The target was an ATP-binding protein from Streptomycetaceae.

Target sequence: MSDPRCRCTCPGATVWVTGRPLADRLAAAYALAERLFAQARRVAVLDRYDDLCADAARLGVVAEVLARNGVVVIVPCAAEGLDAVRSRHEASGTRYVEVSVTGRKSPEESASAALGRLVTHD

Starting nanobody sequence: QVQLVESGGGLVQAGGSLRLSCAASGRTLILGAMGWFRQAPGKEREIVGAISVGGVTKYYADSVRGRVTISRDYAQNTVYLQMNSLKPEDTAVYYCAADREKRPSVSVDESEYDYWGQGTQVTVSS

All structures were predicted, and every verdict on binding was computed from them rather than measured.

The first mutant, I30Y+G55N, scored far below the starting design. The binder's Ile30, in CDR1, had rested against target Leu26, while its Gly55, in CDR2, had grazed target Glu34 and Glu108. Both substitutions added bulk that may not have fitted, but the mutant could not be placed reliably on the target, and neither could be blamed alone. The starting design remained the incumbent.

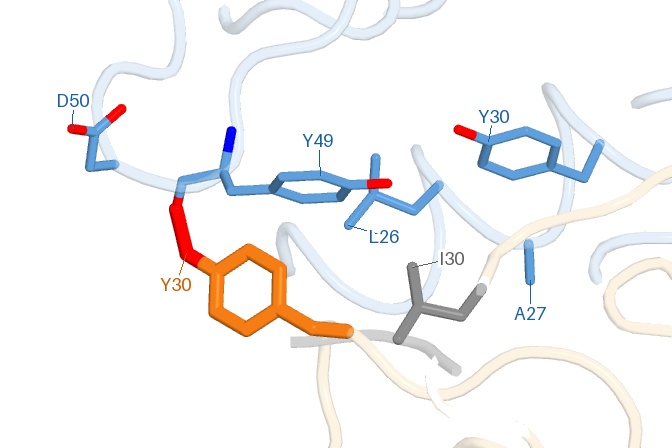
The I30Y substitution near target Leu26, Ala27 and Tyr30, with the old side chain gray, the new one orange and target residues blue. Only one of the repeated predictions is pictured each time, with dashes for its possible hydrogen bonds; a bond that most other predictions lack is treated as absent in the text.

With V53E+V56P+K102Q, predicted binding was greatly reduced. The binder's Val53 had lain against target Tyr30, its Val56 had made a backbone hydrogen bond to target Glu34, and its CDR3 residue Lys102 had formed a salt bridge with target Asp47. No dependable complex emerged, and each substitution was suspect: glutamate brought negative charge near target Glu34, proline removed a backbone hydrogen-bond donor, and glutamine lacked the charge for a salt bridge.

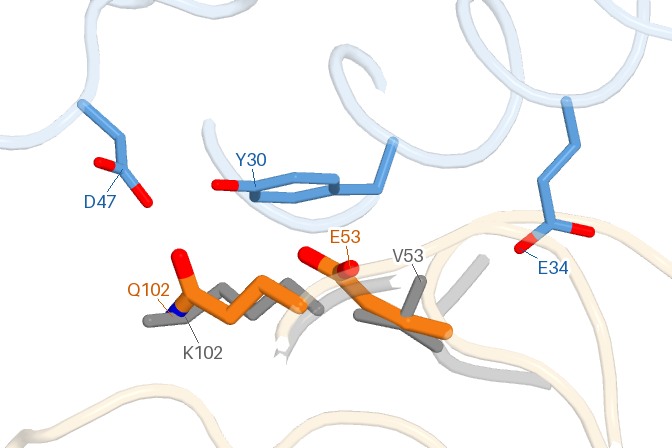
K102Q and V53E laid onto the incumbent's pose, beside target Tyr30, Glu34 and Asp47.

S52Y+K102E+P104Y was much less likely to bind, by the model. In the incumbent, Ser52 had hydrogen-bonded to target Glu34, and Pro104 had sat against target Glu34 and Phe37. The tyrosines may have crowded this area, and reversing the charge of binder Lys102 could have repelled target Asp47. The mutant's placement was too uncertain to check either idea.

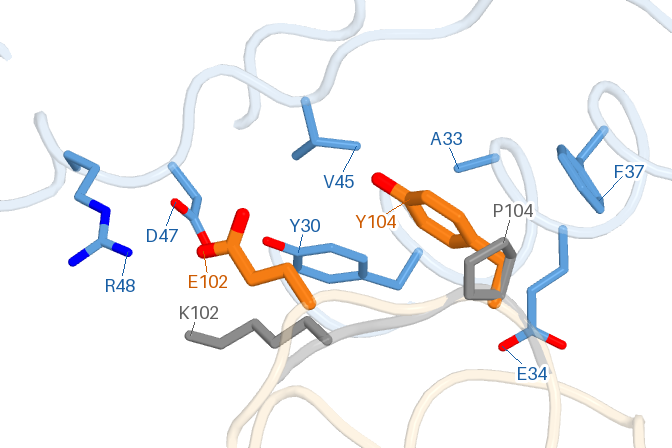
K102E and P104Y superimposed on the incumbent's pose, with target Glu34, Phe37 and Asp47.

G54R+V56A also scored far below the incumbent. The binder's Gly54 and Val56 had both held target Glu34 through backbone hydrogen bonds, and the valine had also covered target Ala31 and Arg35. The mutant found no convincing position. Arginine plausibly obstructed the loop's close approach to the helix, while alanine offered less surface for packing.

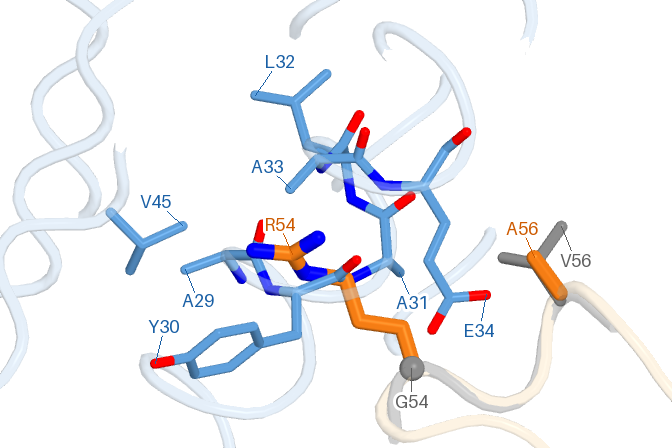
G54R and V56A overlaid on the incumbent's pose, near target Tyr30, Ala31 and Glu34.

G55Y+K102L+P104M sharply reduced predicted binding. It put a large ring at binder position 55, where glycine had only skimmed the target, gave up the charge that paired with target Asp47, and replaced the proline beside target Phe37. With no trustworthy structure, the cause stayed unresolved.

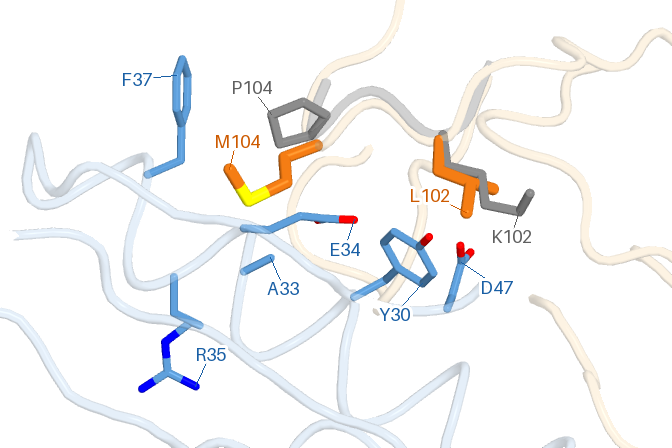
P104M and K102L set on the incumbent's pose, with target Tyr30, Glu34, Phe37 and Asp47.

L29K+K102F improved predicted binding and became the incumbent. Binder Phe102 lost the salt bridge to target Asp47 but spread across target Tyr30, Ala33, Glu34 and Phe37, suggesting that this aromatic helix face suited a nonpolar ring. Binder Lys29 left leucine's contacts with target Leu22 and Leu26 and only brushed target Asp47.

The whole binder also shifted. Its Gly55 gained a backbone hydrogen bond to target Glu34, and its framework Tyr74 traded target Pro107 for target Leu26 and Tyr30, which lost contact with binder Ile30 and Val53, respectively. The gain therefore belonged to the pair of substitutions together.

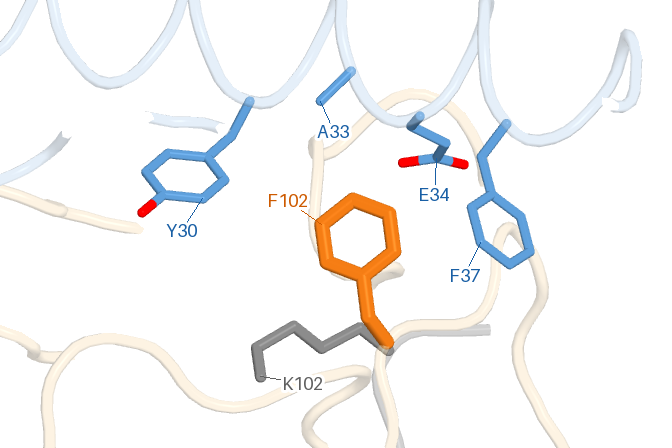
K102F against target Tyr30, Ala33, Glu34 and Phe37, with the old binder laid onto the new pose.

T57N+P104L scored above the incumbent and was carried forward. In CDR2, Asn57 hydrogen-bonded to target Glu34, which threonine had scarcely reached. In CDR3, Pro104 had by then been touching target Phe37 and Ala38, whereas Leu104 lay across target Tyr30, Ala33, Glu34 and Phe37. The pose moved again, returning binder Ile30, Val53 and Tyr74 to target Leu26, Tyr30 and Pro107, respectively, and breaking the bond from binder Gly55. An amide donor for the carboxylate and broader hydrophobic cover of the helix could both have helped.

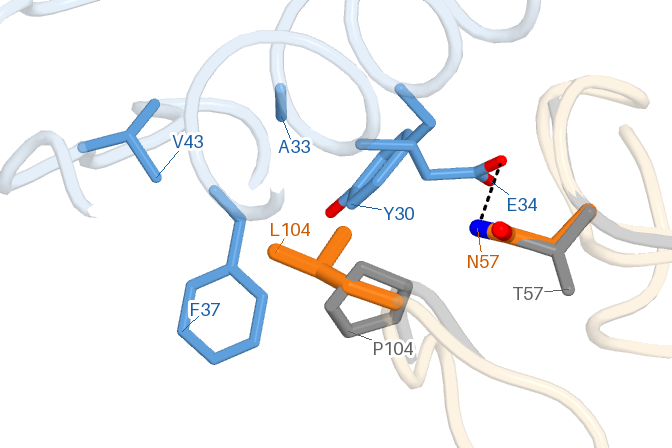
P104L and T57N beside target Tyr30, Glu34 and Phe37, with the old binder superimposed on the new pose.

For V53F+G54A, predicted binding was strongly reduced. The contacts did not explain this: binder Phe53 still met target Tyr30, and binder Ala54 kept the backbone hydrogen bond to target Glu34 while adding contact with target Tyr30 and Ala31. The ring may have been too large, or the turn may have needed the backbone freedom of glycine.

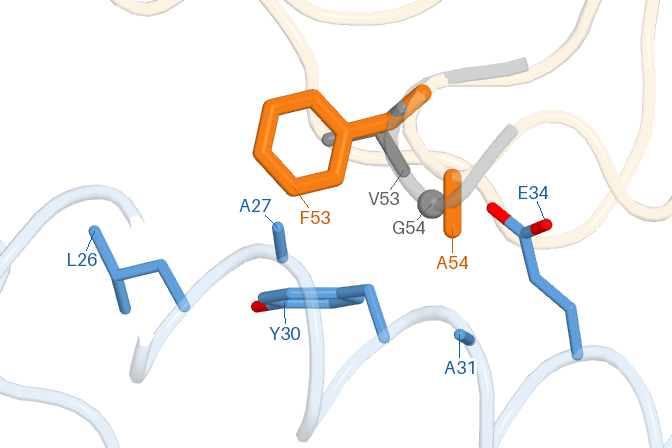
G54A and V53F alongside target Tyr30, Ala31 and Glu34.

N57S+F102R left predicted binding essentially unchanged, and the incumbent stayed. The shorter Ser57 of the binder lost the hydrogen bond to target Glu34. At binder position 102, phenylalanine now rested only on target Tyr30; arginine kept that contact, hydrogen-bonded to the same tyrosine and restored a salt bridge with target Asp47. It also came near the positive charge of target Arg48, so gains and losses may have cancelled.

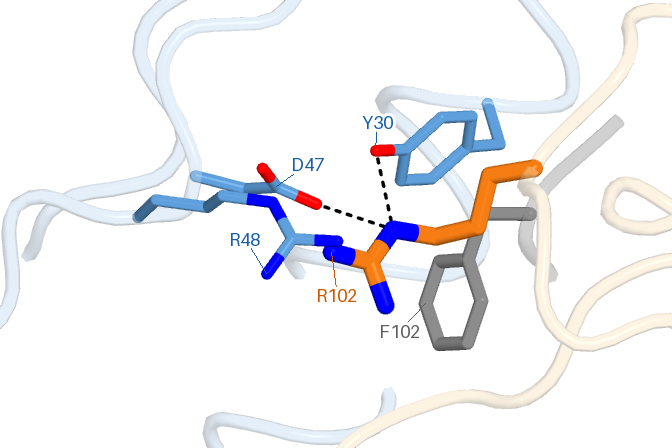
F102R among target Tyr30, Asp47 and Arg48.

K29P+V53L+S105I was more likely to bind, by the model, and took over as the incumbent. Binder Leu53 reached target Leu26 and Ala27 as well as valine's old partner, target Tyr30. Binder Ile105 met target Phe37, where serine had made no lasting contact. Binder Lys29 had settled onto target Leu22 and Leu26, and proline withdrew from them, but they picked up contacts from binder Ile30 and Phe102, respectively. Wider nonpolar coverage along the helix was a likely reason, although no substitution was tested alone.

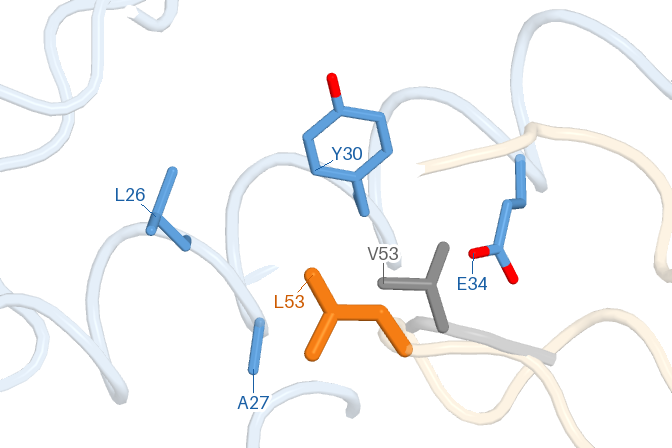
V53L next to target Leu26, Ala27, Tyr30 and Glu34.

N57K+R100F scored far below the new incumbent. Binder Asn57 had by now been bonding to target Glu34 through a backbone hydrogen bond, and lysine hardly engaged that residue despite its complementary charge. Neither arginine nor phenylalanine at binder position 100 consistently touched the target, so any effect there was probably indirect, perhaps through the shape of CDR3. The binder's Ile30, Leu53 and Ile105 also lost packing.

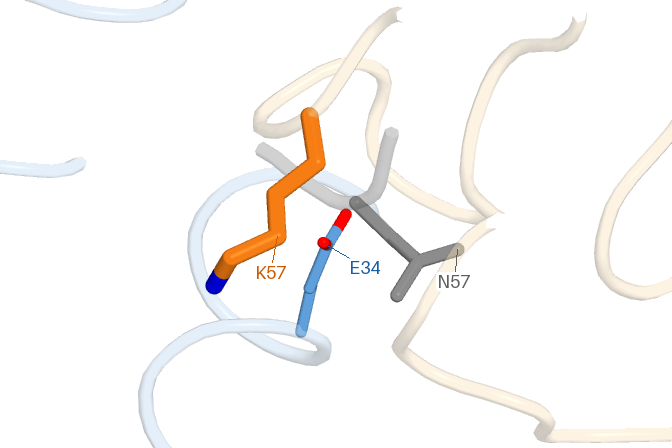
N57K beside target Glu34.

Predicted binding was about unchanged with L31P+A33S+E112D, which was not kept. None of these binder positions held a steady contact before or after. Elsewhere, binder Gly55 gained a backbone hydrogen bond to target Glu34 as binder Asn57 lost its own, and some packing on target Leu22 and Leu26 disappeared without evident cost.

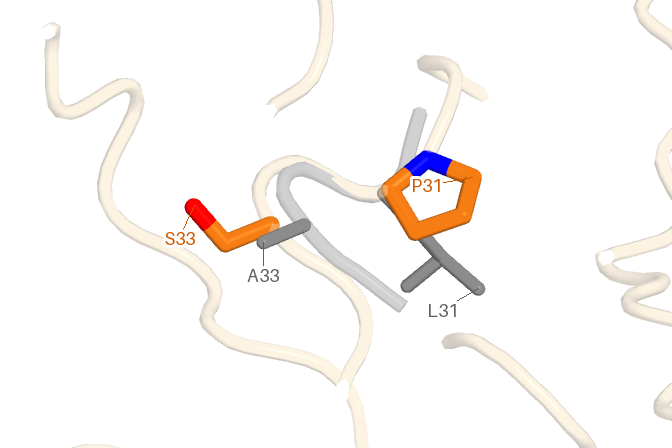
L31P and A33S, with no target residue close enough to be drawn.

T28I+A33S scored about level with the incumbent and was likewise set aside. Both CDR1 positions stayed out of regular contact with the target, consistent with their having little influence on the interface.

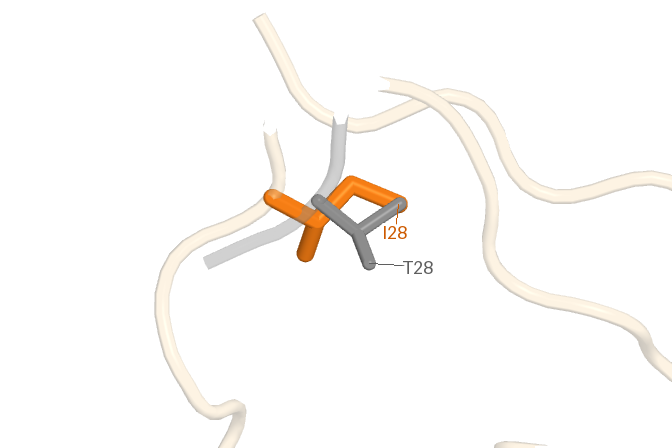
T28I, with no target residue near enough to appear.

G55Y+R100Y+L104G was far less likely to bind, by the model. Glycine removed the binder's Leu104 side chain from target Tyr30, Ala33, Glu34 and Phe37, while tyrosines replaced its Gly55 at the edge of the interface and its noncontacting Arg100. No reliable complex was obtained. Lost packing was a plausible cause, but every mutant that altered binder Gly55 or Arg100 had also fared badly.

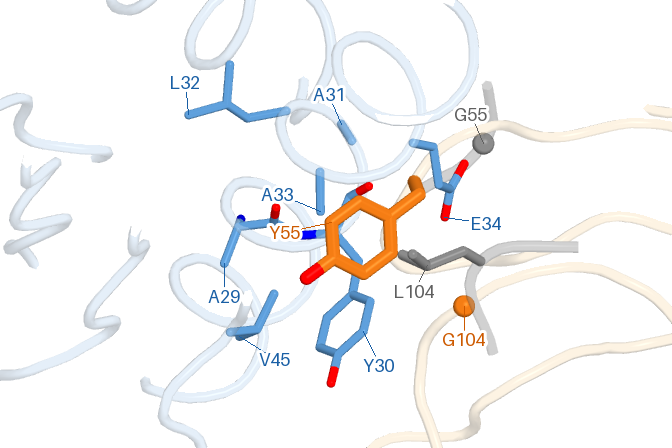
L104G and G55Y laid onto the incumbent's pose, near target Tyr30, Ala33 and Glu34.

T28I+S52T greatly reduced predicted binding. Binder Thr52 retained the hydrogen bond to target Glu34 and also pressed against that residue, but the pose shifted. Binder Ile30 came off target Leu22, Ala23 and Leu26, while binder Tyr74 and Ala75 made new contacts along the helix. Because T28I made no steady contact and had been tolerated alongside A33S, S52T was the likelier cause; its extra methyl group may have displaced the binder.

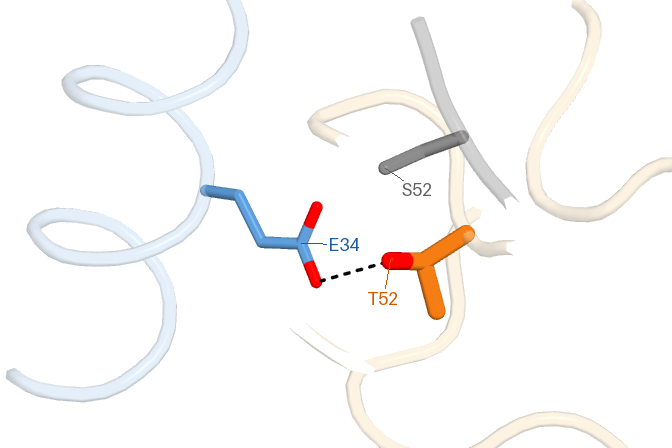
S52T next to target Glu34.

The best design overall carried L29P+V53L+T57N+K102F+P104L+S105I relative to the start. Its predicted binding was greatly improved, and its interface was modelled with confidence.

Final nanobody sequence: QVQLVESGGGLVQAGGSLRLSCAASGRTPILGAMGWFRQAPGKEREIVGAISLGGVNKYYADSVRGRVTISRDYAQNTVYLQMNSLKPEDTAVYYCAADREFRLIVSVDESEYDYWGQGTQVTVSS

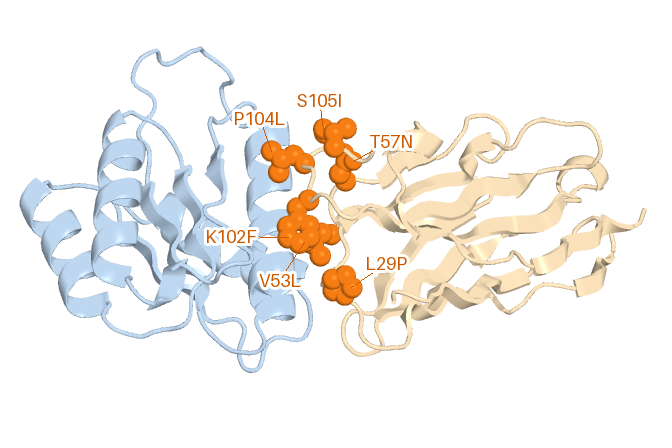
The final complex, with the target pale blue, the binder pale orange and the side chains that differ from the start as orange spheres.

The predictions favored a binder that surrounded target Glu34 with hydrogen bonds and covered the neighboring helix surface with nonpolar side chains. CDR2 supplied the bonds through the small hydroxyl side chain of Ser52 and through backbone contacts at Gly54, Val56 and Asn57. Medium-sized aliphatic residues did much of the packing: binder Ile30 on target Leu22, Ala23 and Leu26; binder Leu53 on target Leu26, Ala27 and Tyr30; binder Val56 around target Ala31; and binder Leu104 and Ile105 around target Phe37. The binder's aromatic Tyr74 covered target Ala27 and Pro107, and its Phe102 covered target Leu26 and Tyr30. Arginine was tolerated at binder position 102 alongside N57S, but a salt bridge to target Asp47 was dispensable.

The predictions disfavored mutants that added bulk at binder Ser52, Gly54 or Gly55. They also disfavored those with glutamate or phenylalanine at binder position 53, lysine at 57, glycine at 104, or replacements for binder Val56 or Arg100. All of these came in combination with other substitutions, so they were grounds for caution rather than rules for single positions.